Mutating a minibinder against an iron-molybdenum cofactor biosynthesis domain protein

The target is a dinitrogenase iron-molybdenum cofactor biosynthesis domain-containing protein from Eubacteriales, or possibly one domain of it.

Target sequence: MSNSVSQAQPTLVIDCCSNRIRIHRRTLHLLGDPEYVQILINPTTRCIALRSSTDKRAERIHWNAIGEKQCCEFYSKYLIRQIRKVLFDVDTKQAYRIMGQFVAREELVYFCADKAVSISNYKEELE

Starting binder, 71 residues: QSAEELLDELFDLAIKNAELLERSPKRKKGDFIIRLDVAIRSFKGNPEEAAEYARRAIAIVERIIERAKQQ

Predicted structure:
């Protein structure tokens, strides 16, 4: 039993200004340290889901690149455009942190717009 | 029609019709879910697969809309 179980809640950061998604390492650990993840979106519930995958065509997790940030990052202008349409406003330039929910039966982590909190991303390396 | 244009059409169609998709019991068990990583593949040189996915998904949404109009 770990005292930090509540602190292990999965998080996802959607940075609409930088066209970037950040997946915290703890989210990947909840998925069983996957080599690949699928990125799913549900326009009816306005949620993003991450699911572990063995499909080489899904998104590869570069574990050796997860350094001091403790995050996996990837950039896609197209991905962020669709995320804006489904979860947020089509023209938002903000960054959002979403607290997720792991569903063990489905081996999924859900991140829903209703849980998104706008944040500032003023790290010098990231601007 | 490019894969990117088809995917844009798919997302726009799904958003516009989200309530119908949520209420449709026959085609998807509950929710309509889109593989967002498919869009990423279109930028990695796999546009034919992405386009085929988008066409099939669009056809599903259009069938749901048409069925709803027949009520």
């Amino acid at each position: 039993m770990s005292n930090s179980v509540s602190q292990a809640q999965p998080t996802l950061v959607i940075d609409c200004c930088s066209n970037r998604i950040r997946i915290h390492r703890r989210t990947l650990h909840l998925l069983g340290d996957p080599e690949y993840v699928q990125i799913l979106i549900n326009p009816t519930t306005r949620c993003i889901a991450l699911r572990s995958s063995t499909d080489k065509r899904a998104e590869r997790i570069h574990w050796n690149a997860i350094g001091e940030k403790q995050c996996c990052e990837f950039y896609s202008k197209y991905l962020i455009r669709q995320i804006r349409k489904v979860l947020f406003d089509v023209d938002t330039k903000q960054a959002y942190r979403i607290m997720g929910q792991f569903v063990a039966r489905e081996e999924l982590v859900y991140f829903c717009a209703d849980k998104a909190v706008s944040i500032s991303n003023y790290k010098e390396e990231l601007e | 029609q490019s894969a990117e244009e088809l995917l844009d059409e798919l997302f726009d169609l799904a958003i516009k019709n989200a309530e119908l998709l949520e209420r449709s019991p026959k085609r998807k068990k509950g929710d309509f879910i889109i593989r967002l990583d498919v869009a990423i593949r279109s930028f990695k040189g796999n546009p034919e697969e992405a386009a085929e996915y988008a066409r099939r998904a669009i056809a599903i949404v259009e069938r749901i809309i048409e069925r709803a109009k027949q009520q």

The target's site includes a strand (Q38 to N42), the following loop (P43, T44), a helix bearing Y78, L79, R81, Q82, K85 and V86, and loop residues R57 and E59. The binder meets it mainly through helices 1 and 2. All structures and binding effects here are model predictions, and experiments might show otherwise. Each mutant is made from the reference, the best binder so far.

1. Q: What is the predicted binding outcome of E4→L, D12→H, A14→V and D37→G? A: Greatly impaired binding. In the reference, E4 and D12 form salt bridges with target R81 and K85, A14 touches target P43, and D37 pairs backbones with target I39. The mutant has no reliable pose, plausibly in part because both bridging acids are gone.

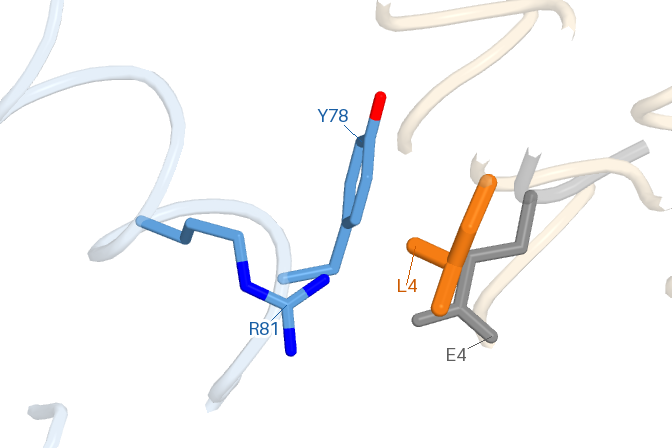
E4→L beside target Y78 and R81, with the old side chain gray, the new one orange and target residues blue. Dashes in these pictures mark polar contacts in a single prediction; the description keeps to bonds found in a majority of the models.

2. Q: Would you expect D31→S, I34→N, I40→L and F43→L to help engagement? A: No, they should hinder it severely. Binder D31 only grazes the target, but I34 rests against target I41 and P43, I40 against target E59 and L79, and F43 against target Y78. No clear pose emerges. Polar asparagine may suit the hydrophobic contact at position 34 poorly.

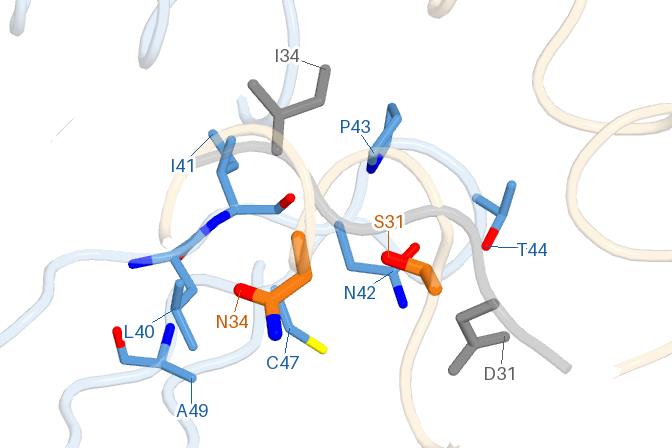
I34→N and D31→S, overlaid on the reference pose, near target I41, N42 and P43.

3. Q: How do L7→V, E22→N and D37→N affect affinity? A: Predicted affinity is about the same, so the reference stays. Binder V7 still touches target Y78, and N22 gains hydrogen bonds to target T44. However, the pose shifts, and binder positions 34, 36 and 37 lose their backbone bonds to the target strand. Gains and losses may cancel.

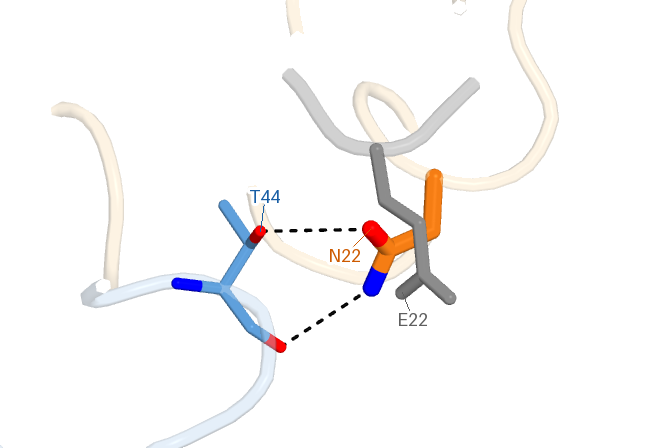
E22→N beside target T44.

4. Q: Does the E4→Q, K44→P mutant bind less well than the reference? A: Yes, it is predicted to bind less well. The mutations remove the charges that pair with target R81 and E59, and proline may also distort helix 2. The pose is uncertain, and these effects cannot be separated.

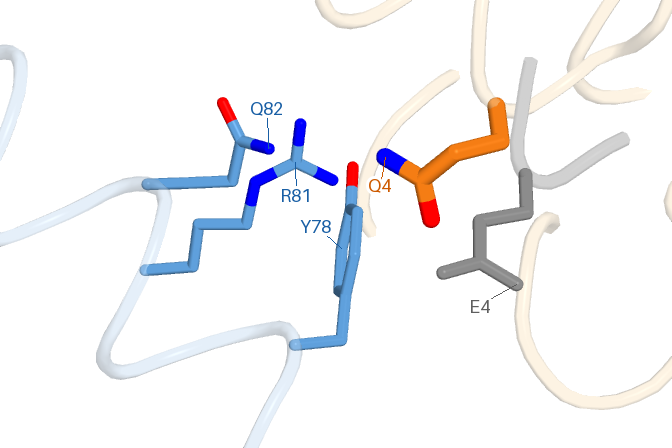
E4→Q beside target Y78, R81 and Q82.

5. Q: How would you characterise binding after I15→A and I40→V? A: It is predicted to be impaired. Binder I15 normally covers target K85 and V86, while I40 meets target E59 and L79. Both replacements are smaller and might leave gaps, though there is no dependable pose to confirm this.

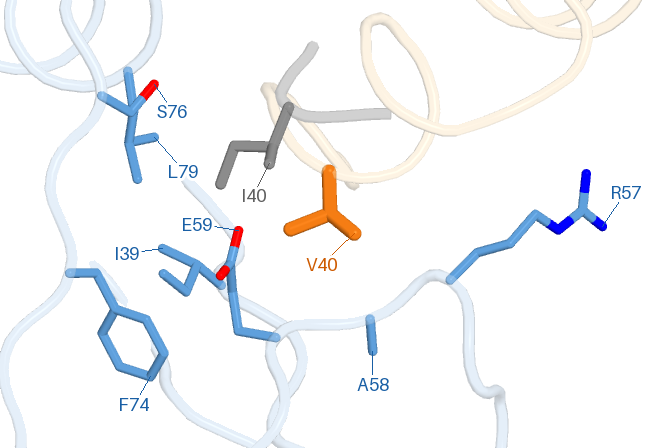
I40→V near target E59, F74 and L79.

6. Q: Should E22→N and F43→L help the binder engage? A: Yes, they are expected to help greatly, and this mutant becomes the reference. Binder L43 keeps the contact with target Y78, whereas N22 loses steady contact with target T44. Binder I15 and A18 replace A14 against target P43, and binder E49 loses its salt bridge to target R57. Leucine may let the helices settle better than bulkier phenylalanine does, but neither mutation is tested alone.

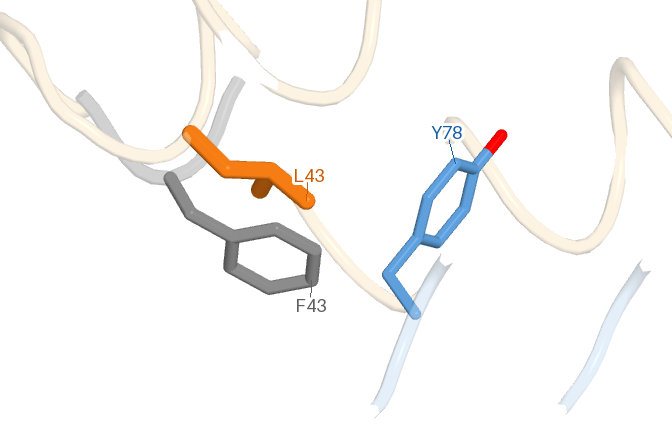
F43→L beside target Y78.

7. Q: What effect do E4→H, F32→Y, D37→E and I40→L have on affinity? A: Computed affinity falls sharply. Binder F32 is peripheral, but E4 pairs with target R81, D37 bonds to target I39, and I40 sits among target F74, Y78 and L79. The mutant cannot be placed confidently. Charge loss or altered side-chain shapes could be responsible.

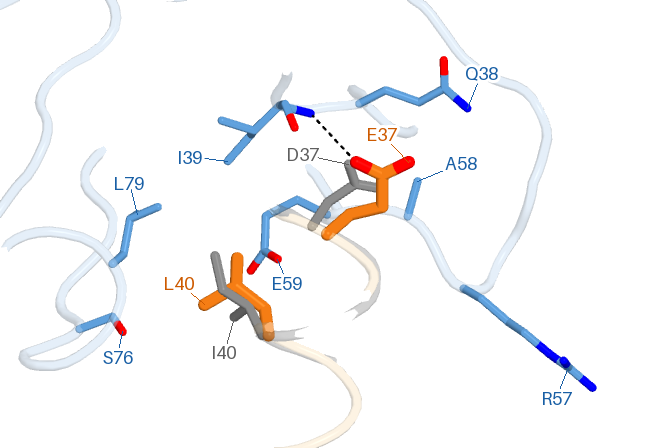
D37→E and I40→L near target Q38, I39 and L79.

8. Q: Does the E4→Q, F11→L mutant bind less well than the reference? A: Yes, far less well, by prediction. Binder Q4 touches target Y78 but lacks the salt bridge to target R81. Binder L11 keeps target Q82, K85 and V86 while trading target I41 for P43. The lost charge, leucine's shorter reach, or both probably matter.

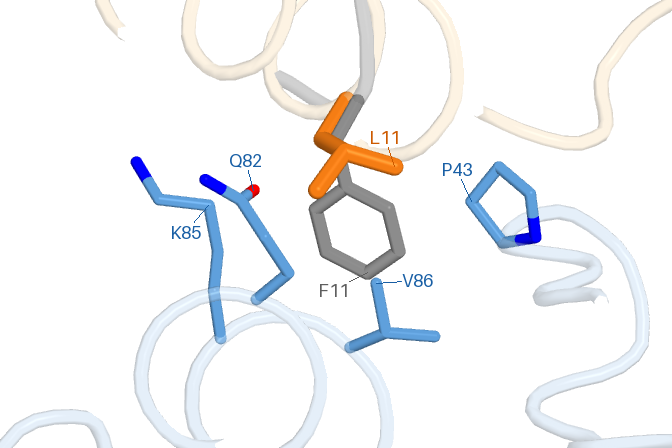
F11→L near target P43, Q82, K85 and V86, with the old binder overlaid on the new pose.

9. Q: What binding outcome is modelled for F32→L, I34→N, L36→R and D37→N? A: Severely impaired binding. Binder I34, L36 and D37 line the target strand, with L36 nestled among target I39, I41, L79 and Q82. No convincing pose remains, perhaps because polar and charged groups are costly to bury there.

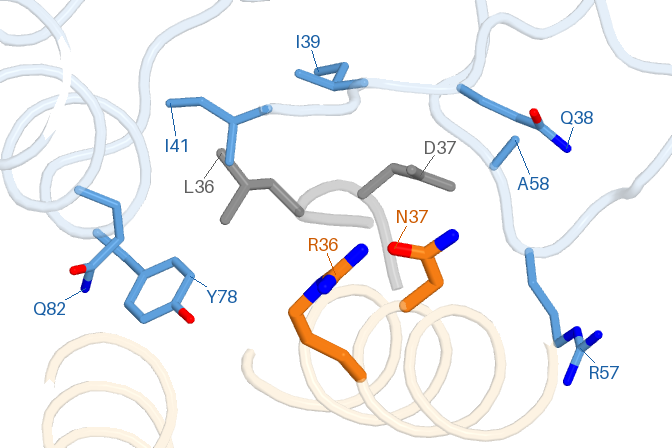
L36→R and D37→N, overlaid on the reference pose, near target Q38, I39, I41 and Q82.

10. Q: Would you expect D8→G, I33→H and L36→E to aid engagement? A: No, they should hinder it greatly. Glycine cannot reproduce D8's bonds to target R81 and Q82 and may loosen helix 1. Histidine changes the side chain touching target N42, and glutamate brings charge to L36's largely hydrophobic surroundings. With the pose unresolved, each is only a possible cause.

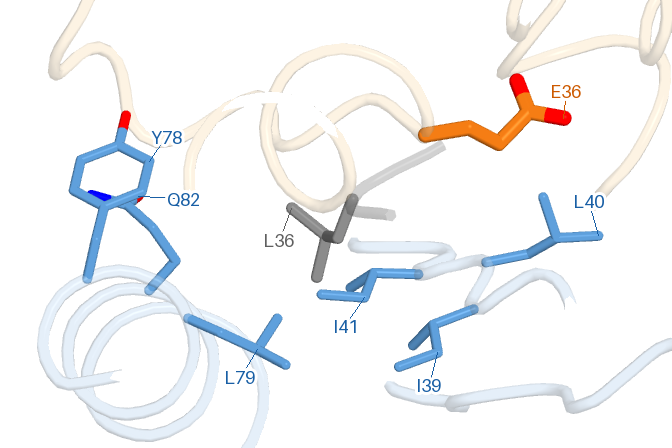
L36→E near target I39, I41, L79 and Q82.

11. Q: How does affinity respond to R41→M and K44→M? A: Predicted affinity drops steeply. Binder M41 still lies against target R57, but M44 loses the salt bridge to target E59, and binder I15 and A18 leave target P43. Removing both positive charges near an acidic residue may be the cost, which need not make K44 itself essential.

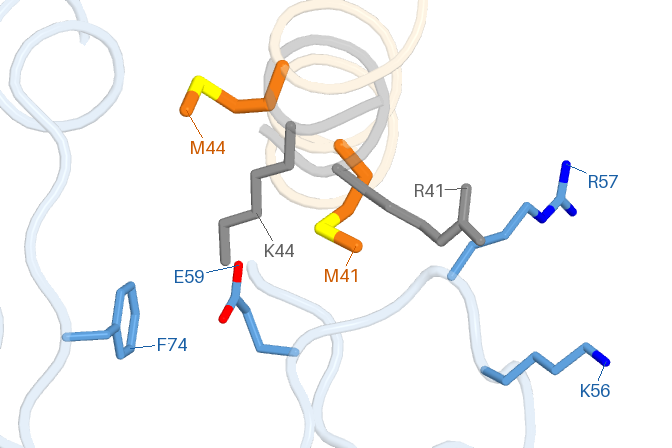
R41→M and K44→M near target R57 and E59.

12. Q: Does the F11→Y, L36→I mutant bind less well than the reference? A: Yes, predicted binding is much weaker. Both original residues contact target I41 and Q82, and the mutant finds no trustworthy pose. An added hydroxyl and a moved branch are small changes, suggesting a tight fit at one or both positions.

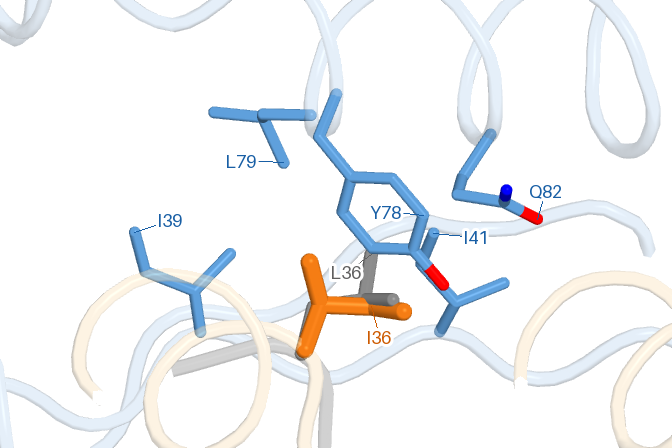
L36→I near target I39, I41, L79 and Q82.

13. Q: How would you characterise binding with K29→L, I34→L, D37→N and K44→E? A: Predicted binding improves, making this the reference. The pose shifts: binder L34 gives up the backbone bond to target I41 and rests on target L40, while N37 bonds to the backbone of target I41 instead of I39. Binder E44 leaves target E59 for Y78, L29 brushes target T44, and F11 and A14 gain target P43. Helix 2 seems to find a better seat along the strand, though no single mutation can take the credit.

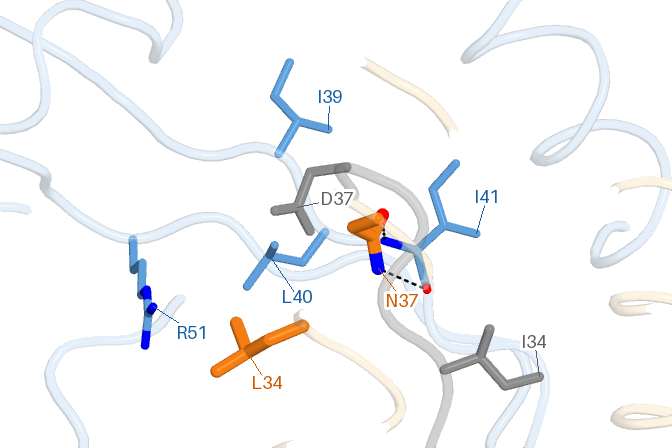
D37→N and I34→L near target I39, L40 and I41, with the old binder overlaid on the new pose.

14. Q: Should A18→I, I33→L, L34→V and R41→K help engagement? A: No, they are expected to hinder it badly. These positions meet target T44, N42, L40 and E59, respectively, and the mutant has no reliable placement. Lysine preserves the charge, so crowding at 18 or altered packing at 33 and 34 seems the likelier cause.

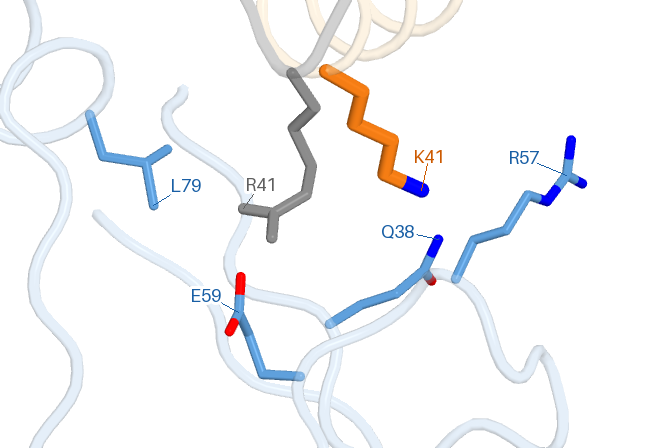
R41→K, overlaid on the reference pose, near target R57 and E59.

15. Q: What do E4→A, L7→N and D12→S do to affinity? A: Modelled affinity decreases greatly. Binder A4 and S12 cannot form the salt bridges to target R81 and K85, and N7 loses a faint contact with target Q82. The pose shifts, and binder I40 leaves target Y78. The missing acids are a likely explanation.

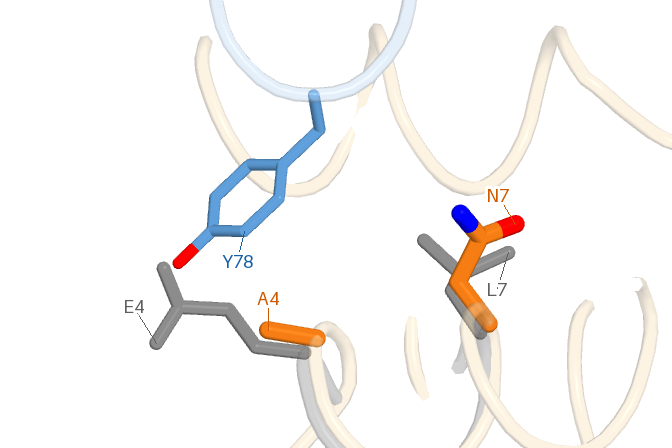
E4→A and L7→N near target Y78, with the old binder overlaid on the new pose.

16. Q: Does the F11→M, A18→L, L36→R mutant bind less well than the reference? A: Yes, it is computed to bind far less well. Binder F11 spans target I41, P43, Q82 and V86, A18 meets target T44, and L36 now lies on target P43. The mutant's pose is uncertain. Losing the ring, adding bulk and introducing charge could each disturb this patch.

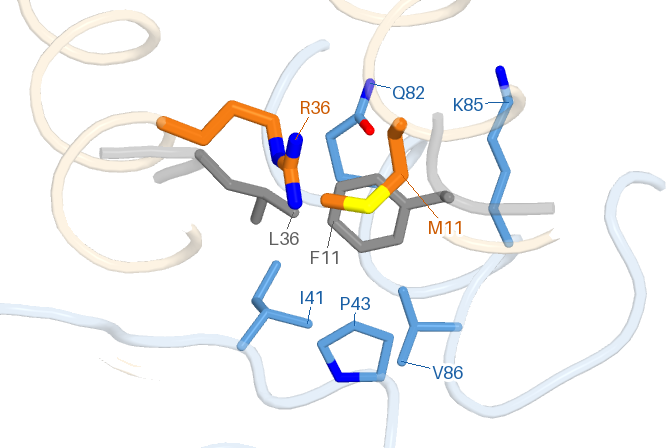
F11→M and L36→R near target I41, P43, Q82 and V86.

17. Q: What is the predicted binding outcome of L7→V, I40→R and R41→K? A: Improved binding, and this mutant becomes the reference. Binder R40 keeps target L79 and Q82, trades target Y78 for I41, and hydrogen-bonds to the backbone of target I39. Binder K41 retains the bridge to target E59, and V7 remains marginal. Elsewhere, binder E4 gains a hydrogen bond to target Y78 and D8 a bridge to target K85, although binder E44 nears the like-charged target E59. Arginine's long stem and polar tip plausibly suit this spot, but its contribution is not isolated.

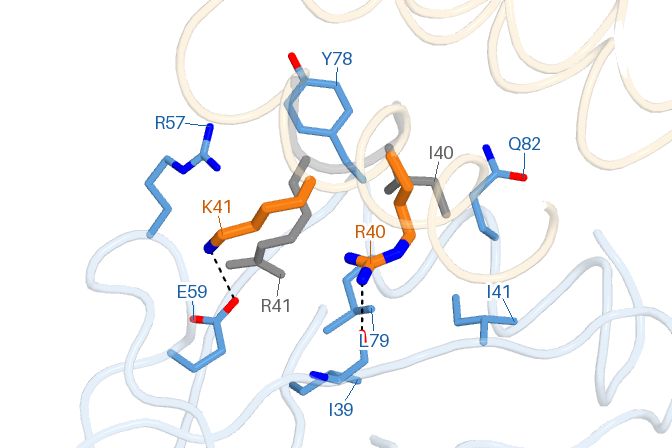
I40→R and R41→K near target I39, I41, E59, L79 and Q82.

18. Q: Would you expect K41→W and L43→H to help engagement? A: No, they should hinder it strongly. Binder W41 only skims target E59, without a salt bridge, and H43 loses target Y78. The pose shifts, also breaking binder N37's bond to target I41. The original pair probably helps hold helix 2 in place.

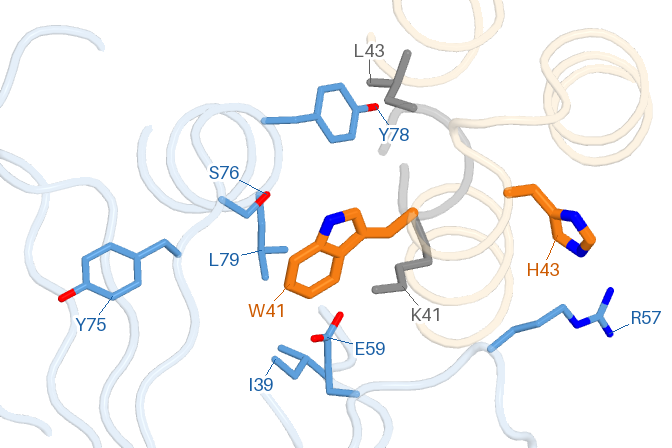
K41→W and L43→H near target E59 and Y78.

The best design is mutant 17, predicted to bind far better than the start. It carries L7→V, E22→N, K29→L, I34→L, D37→N, I40→R, R41→K, F43→L and K44→E.

Final sequence: QSAEELVDELFDLAIKNAELLNRSPKRKLGDFILRLNVARKSLEGNPEEAAEYARRAIAIVERIIERAKQQ

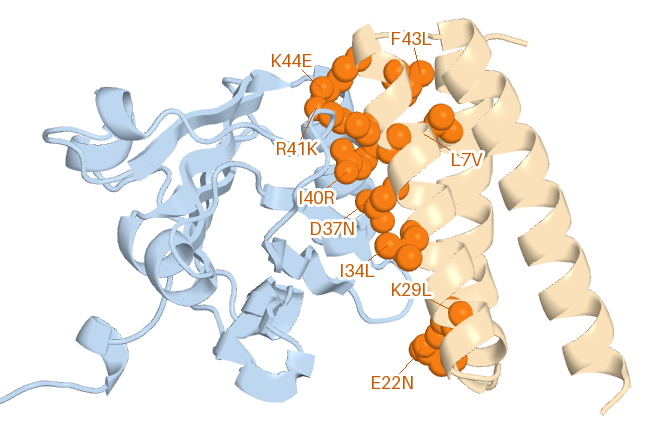
The final complex, with the target pale blue, the binder pale orange and side chains that differ from the start as orange spheres.

On binder helix 1, the predictions favor acids at 4, 8 and 12 facing target R81 and K85, with phenylalanine at 11 and isoleucine at 15 over target V86. Small alanines at 14 and 18 and a hydrogen-bonding asparagine at 22 fit the target's P43 and T44 loop.

On helix 2, they favor hydrophobic side chains at 33, 34 and 36, asparagine at 37 and arginine at 40 bonding to the target strand's backbone, a positive charge at 41 for target E59, and leucine at 43 against target Y78. Position 44 can carry either charge, depending on the pose.

They disfavor removing the helix 1 acids, replacing F11, enlarging A18, placing polar or charged groups at 34 or 36, and losing the charge at 41. Because every mutant combines mutations, these preferences for single positions remain inferences.